Mutating a minibinder against a NUDIX hydrolase

The target is a NUDIX hydrolase from the Terrabacteria group.

Target sequence: MRVANKAIIVRDEHLLVTVNSGDFPTFYLCPGGGQDHGEDAYAGLRRECREEIGCEVLVGELAFVRDYIAADHEFADQDAWAHQREAYFFCDLAPGAEPRMTDAGDLWQTGIAWLPVDGLHDQPLWPRALARWLATAEADRPRYLGNVN

Starting binder sequence: SDFFDAFLDGSFAEPMGMLMDWLMEKIAELAKDKDIDEMTPQEMFDFLKENLSENQFQVFLIMVGLFPGNPEDSPNFDARMKSFMKYLKKFMQ

Folding the sequences together gives this model.
């Protein structure tokens, strides 16, 4: 099982995402990624944001945790190894910071975008549960989502 | 490998189901004029390697369990390719 941490950064009612494109349909992810051995979630998330959006972030409260467990396929039984636990944290950009591409970003990352929060359900944003969670009234938001995508 | 680590570190696991579904549709289109029953595992592997991009081929290798390592040296190469070819044939029907 891998552990990953993701940053929910909202500014002016827009969600900051990485743009991933190339030989596949474009998709959006929150900044973040795998936690290295010897890091806590805060250190790992700050490192990933420096790599992917070129910014220091102020890590805030835990928003939610979810599991991703690869779907069982007839020929993909060996791929049941794909199990990642993800923690999503509210983050703010450091004062004056502007997100930018770096040389250290993910292989398929081709950009950075700000998506209107009101329209996230129509965007290729993953996990799909994130748009629903953000649209849920704060008092009703669960902290653990289970195995969702 | 750097590709595999970057793939997992970028949390591409989240969209993997979408990518696999899209890739199956792409492979079915590429193979639409092929007689799958007349192909060996090696012929299908070579066909996909020639017709998929490097990134798409790496997703294919993950999908069929020939990653990490050299897929052609895997003791499971024939079995996994045969299982994929059976699935592809069913998918194309």
């Amino acid at each position: 099982m891998r552990v990953a941490n993701k940053a929910i950064i909202v500014r002016d009612e827009h969600l900051l995402v990485t743009v991933n494109s190339g030989d596949f349909p474009t998709f959006y992810l929150c900044p973040g990624g795998g936690q290295d051995h010897g890091e806590d979630a805060y250190a790992g998330l700050r490192r990933e944001c420096r790599e992917e959006i070129g910014c220091e972030v102020l890590v805030g409260e835990l928003a939610f945790v979810r599991d991703y467990i690869a779907a069982d396929h007839e020929f993909a039984d060996q791929d049941a190894w794909a199990h990642q636990r993800e923690a999503y944290f509210f983050c703010d950009l450091a004062p004056g910071a502007e997100p930018r591409m770096t040389d250290a970003g993910d292989l398929w990352q081709t950009g950075i975008a700000w998506l209107p929060v009101d329209g996230l359900h129509d965007q290729p944003l993953w996990p799909r549960a994130l748009a629903r969670w953000l649209a849920t009234a704060e008092a009703d938001r669960p902290r653990y989502l289970g195995n969702v995508n | 490998s750097d590709f595999f680590d970057a793939f997992l570190d970028g949390s591409f696991a989240e969209p993997m189901g979408m990518l696999m579904d899209w890739l199956m549709e792409k492979i079915a289109e590429l193979a639409k004029d092929k007689d799958i029953d007349e192909m060996t595992p090696q012929e299908m592997f070579d066909f996909l390697k020639e017709n998929l991009s490097e990134n798409q081929f790496q997703v294919f290798l993950i999908m069929v369990g020939l990653f990490p390592g050299n897929p052609e040296d895997s003791p499971n190469f024939d079995a996994r390719m045969k299982s994929f070819m059976k699935y592809l044939k069913k998918f194309m029907q």

Nothing here has been measured: the structures and the binding outcomes are all computed predictions.

Round 1. P15M is expected to give a weaker binder than the starting design, which remains the current lead. In the binder's second helix, proline and methionine both rest against target F27 and W126. The partners are unchanged, so the contacts don't explain the loss, though the compact ring may fit these aromatics better.

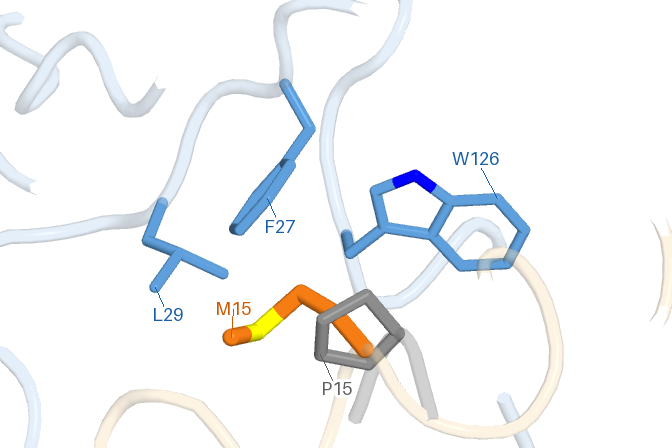
P15M beside target F27, L29 and W126, with the old side chain gray, the new one orange and target residues blue. Dashes in these pictures mark polar contacts in a single prediction; the text follows the consensus of the predictions, so the two can differ.

Round 2. With F12W, predicted binding is about the same, and the mutation is dropped. Binder F12, also in helix 2, lies against target F27 and W108. Tryptophan keeps both and reaches target D106 and L107, so the larger ring seems to fit without adding any benefit.

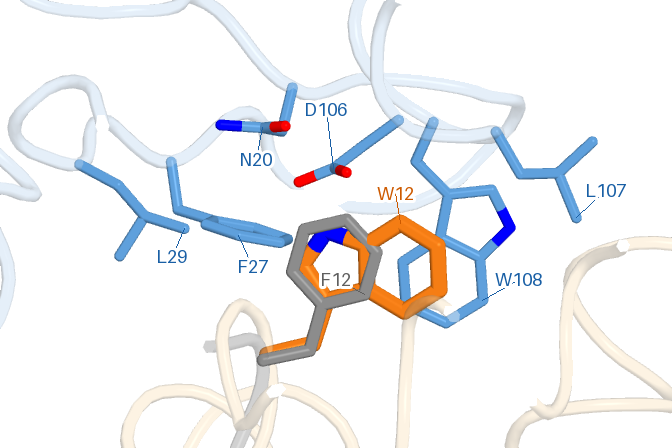
F12W among target F27, D106, L107 and W108.

Round 3. P68G is expected to make a stronger binder and becomes the current lead. Neither residue at this binder loop position touches the target consistently, so direct contacts offer no explanation. Glycine allows backbone angles that proline forbids, which might let the loop relax.

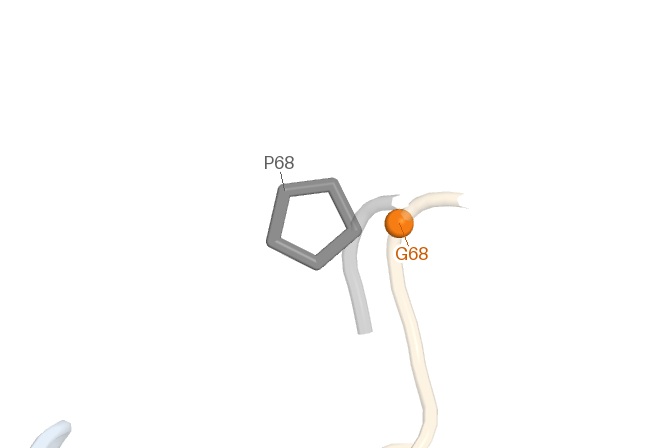
P68G, with no target residue near enough to draw.

Round 4. D9S+E14D leaves expected binding essentially unchanged and is not kept. In helix 1, binder D9 sits near the like-charged target E48, whereas serine makes a backbone-to-backbone hydrogen bond with target G34. In helix 2, binder D14 retains the salt bridge to target R66 and gains a backbone hydrogen bond to target N149, but leaves target W126 and lies near the acidic target E86. Gains and losses may cancel.

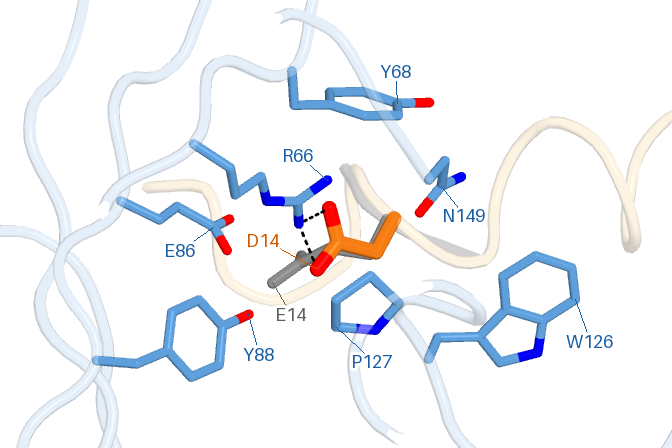
E14D with target R66, E86, W126 and N149.

Round 5. A6R yields what is expected to be a stronger binder, and it is carried forward. In helix 1, alanine has no stable target contact, and arginine only grazes target L107. Elsewhere, binder F4 and F7 settle against target W81 and binder S11 hydrogen-bonds to target K6, while binder N55 leaves target F24. The benefit may therefore be indirect.

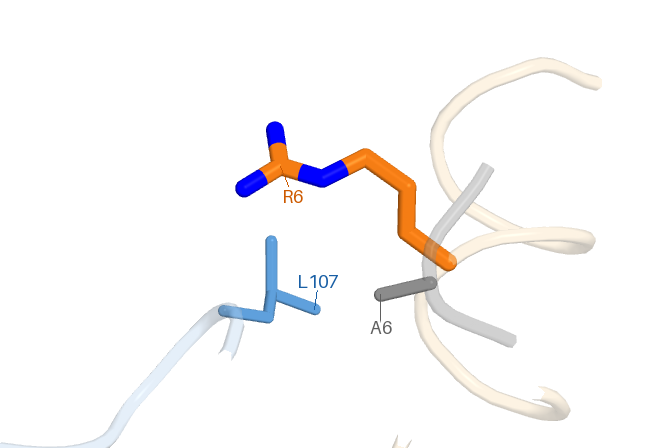
A6R next to target L107.

Round 6. S11D is expected to bind about as well as the current lead, which stays. The binder's loop serine hydrogen-bonds to target K6 and Q84. Aspartate keeps the Q84 bond and forms a salt bridge with K6, but it also sits near target E86, where repulsion could offset that attraction.

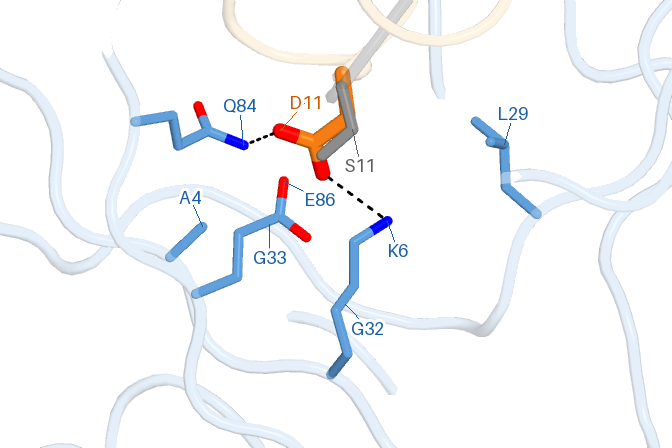
S11D with target K6, Q84 and E86.

Round 7. E14P is expected to be a far weaker binder and is discarded. The salt bridge to target R66 and the backbone hydrogen bond to target N149 disappear, leaving proline just brushing target Y68. The binder shifts, its F4 and F7 leave target W81, and its D9 loses a salt bridge to target R2. Proline's rigid backbone and missing amide hydrogen plausibly disturb this part of helix 2.

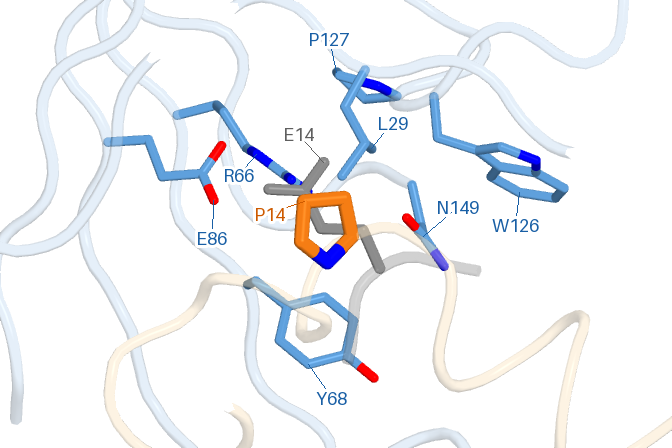
E14P with target R66, Y68, E86 and N149.

Round 8. From E14G+W22Y, a far stronger binder is expected, and both mutations enter the current lead. Binder G14 keeps the backbone hydrogen bond to target N149 while shedding both the salt bridge to target R66 and the like-charge encounter with target E86. Further along helix 2, Y22 covers target F24 and P25 as tryptophan does. Binder S11 gains a hydrogen bond to target E86, and binder N55 meets target G22. Removing an acid near E86 may help, but neither mutation is tested alone, so the credit belongs to the pair.

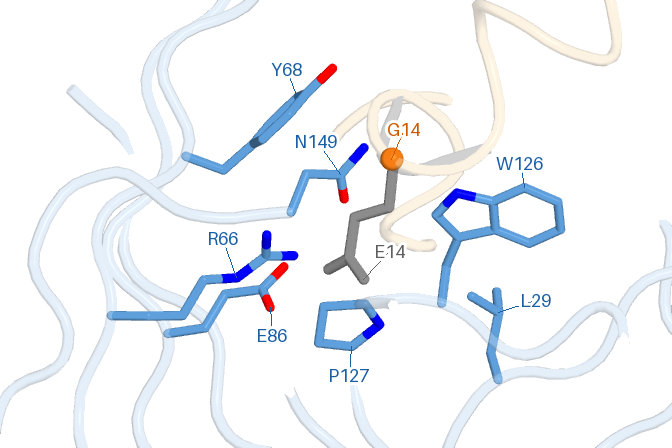
E14G with target R66, E86, W126 and N149.

Round 9. G14L is expected to produce a much weaker binder, so glycine stays. Leucine leans on target F27, and its backbone bonds to target Y68 instead of N149. In helix 1, binder F3, R6 and D9 lose contacts with target W108, L107 and G34, respectively. Accommodating a branched hydrophobic side chain here seems to unseat that neighboring helix.

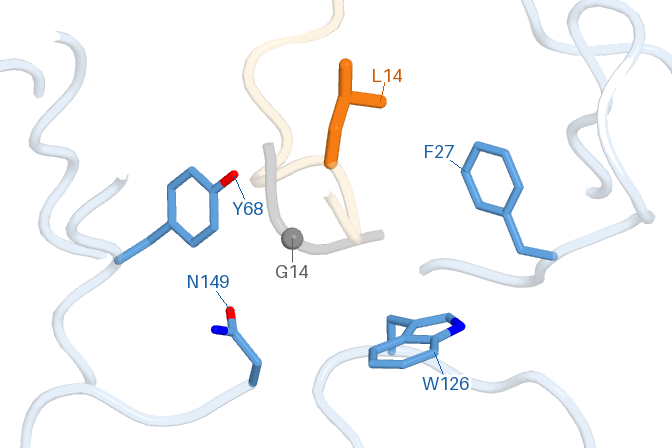
G14L with target F27, Y68, W126 and N149.

Round 10. For L8K+Q56L, the expectation is a far weaker binder, and neither mutation is retained. Binder L8 rests against target R2, while lysine makes a backbone hydrogen bond there and brings positive charge toward the arginine. Binder D5 and D9 both lose their salt bridges to it. In helix 4, binder L56 still touches target D23 but lacks glutamine's hydrogen bond to that residue's backbone and its contact with target F24. Either mutation, or both, could be responsible.

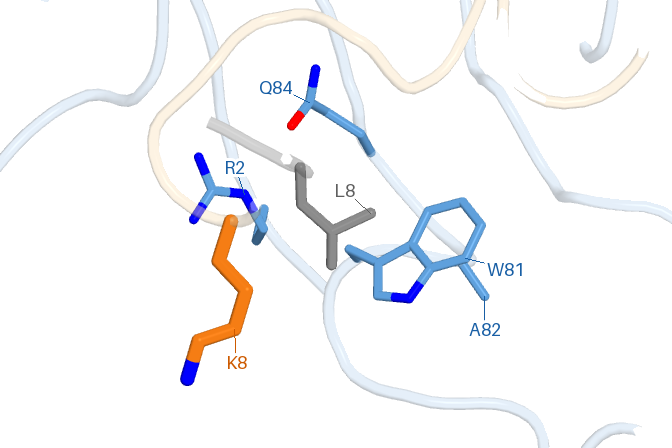
L8K with target R2, W81, A82 and Q84.

Round 11. D5W is expected to be a much weaker binder than the current lead and is set aside. Tryptophan in helix 1 lies against target R2 but cannot replace aspartate's salt bridge. Binder F3 and R6 also come off target L107, and binder S11 loses its bond to target E86. Charge pairing appears more useful here than a large ring.

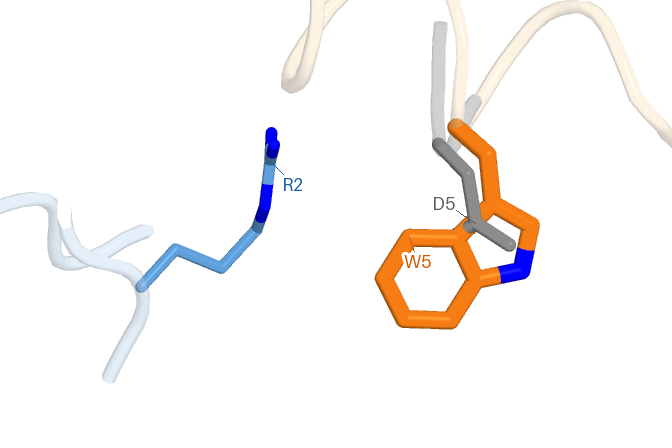
D5W beside target R2.

Round 12. R6N makes little difference to predicted binding, so arginine remains. Binder R6 now rests on target L107, which asparagine scarcely reaches. Binder R80 gains a hydrogen bond to the backbone of target D77 as binder S11 loses its bond to target E86. This suggests that position 6 does not require a positive charge.

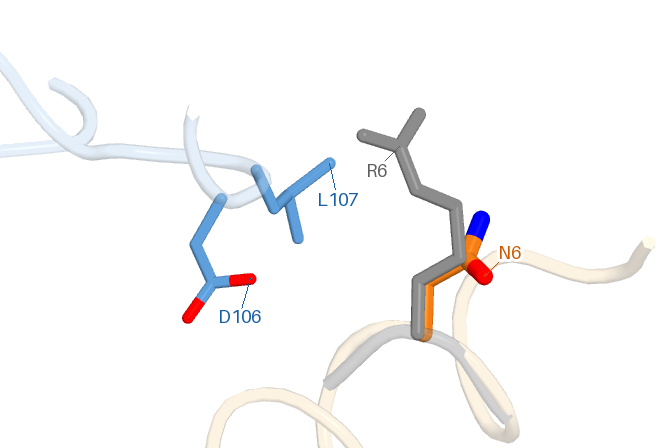
R6N with target D106 and L107.

Round 13. M20T is expected to be neither a stronger nor a weaker binder and is not adopted. The helix 2 methionine touches target H73, whereas the shorter threonine has no lasting target contact. That interaction apparently contributes little.

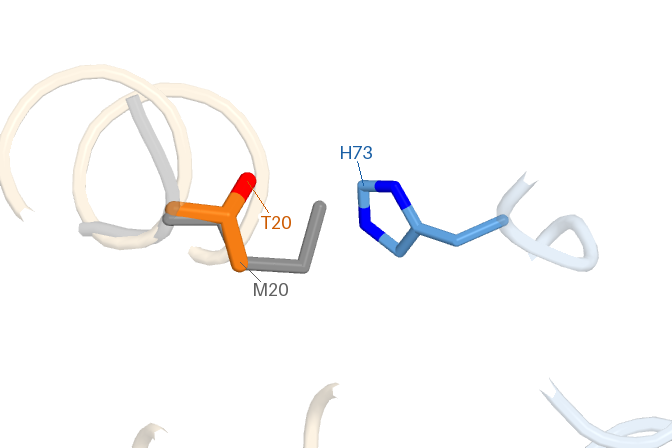
M20T near target H73.

Round 14. With D9W, a far weaker binder is expected, and the current lead stands. Binder D9 has a salt bridge to target R2 and a backbone hydrogen bond to target G34. Tryptophan gives up both, lying against target R2 and A82 and bonding through its backbone to target Q84. Binder F4, R6 and L8 lose their hold on target W81, L107 and R2, respectively. Since serine is tolerated in the round 4 pair, bulk may matter more than the missing charge.

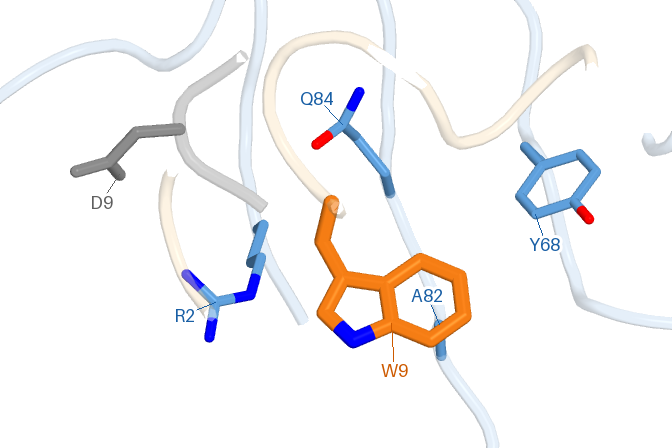
D9W with target R2, Y68, A82 and Q84, the old binder overlaid on the new pose.

Round 15. Y22F comes out level in predicted binding, and tyrosine is retained. Either binder ring sits against target F24 and P25, so the hydroxyl looks dispensable on this nonpolar patch.

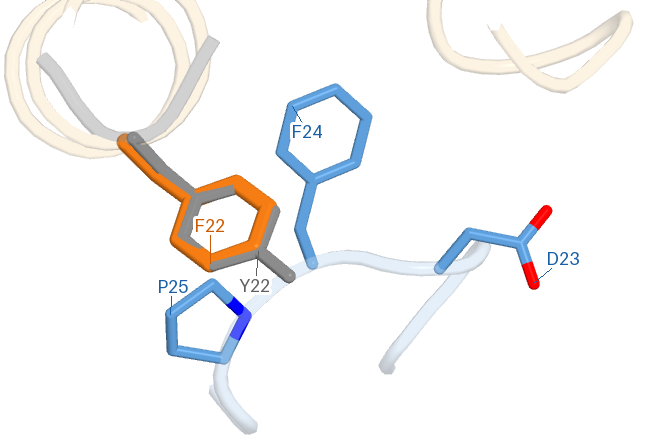
Y22F with target D23, F24 and P25.

Round 16. S11G is expected to be a comparable binder and is not carried forward. Serine's hydrogen bonds to target K6 and E86 vanish, and glycine only skims target L29. Those bonds may be worth little overall, perhaps because water can satisfy the same groups.

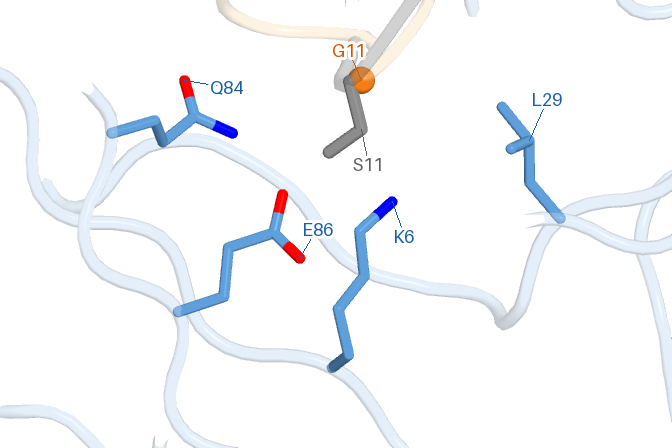
S11G with target K6, L29, Q84 and E86.

The best design overall is the round 8 lead, A6R+E14G+W22Y+P68G. It is expected to be a far stronger binder than the starting design, and its interface is modelled with confidence.

Final binder sequence: SDFFDRFLDGSFAGPMGMLMDYLMEKIAELAKDKDIDEMTPQEMFDFLKENLSENQFQVFLIMVGLFGGNPEDSPNFDARMKSFMKYLKKFMQ

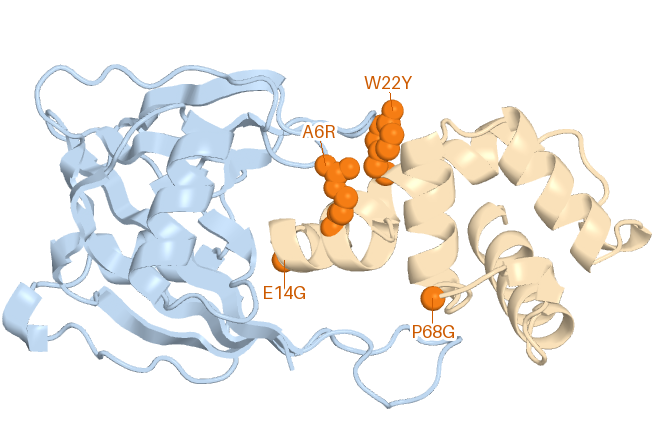
The whole final complex, with the target pale blue, the binder pale orange and side chains that differ from the start as orange spheres.

The predictions favor a binder that covers this target's aromatic residues with nonpolar side chains. Binder F3, F4 and F7 together cover target W81, L107 and W108. Binder F12, P15, M18 and L19 gather around target F27, while binder M63, V64 and Y87 meet target F75. Most of these positions are untested, but proline is preferred to methionine at 15, and tryptophan adds nothing at 12. At binder position 22, tyrosine or phenylalanine suits target F24 and P25.

Around target R2, the favored binder arrangement is aspartate at 5, leucine at 8 and a small polar residue at 9 whose backbone can reach target G34. Glutamine at 56 supplies a hydrogen bond to target D23. Glycine is favored at 14, in combination with Y22, and in the loop at 68. Binder positions 6, 11 and 20 allow some variation. The changes to avoid, as modelled, are tryptophan at 5 or 9, proline or leucine at 14, and L8K+Q56L, all of which cost the binder's first helix some of its contacts with the target.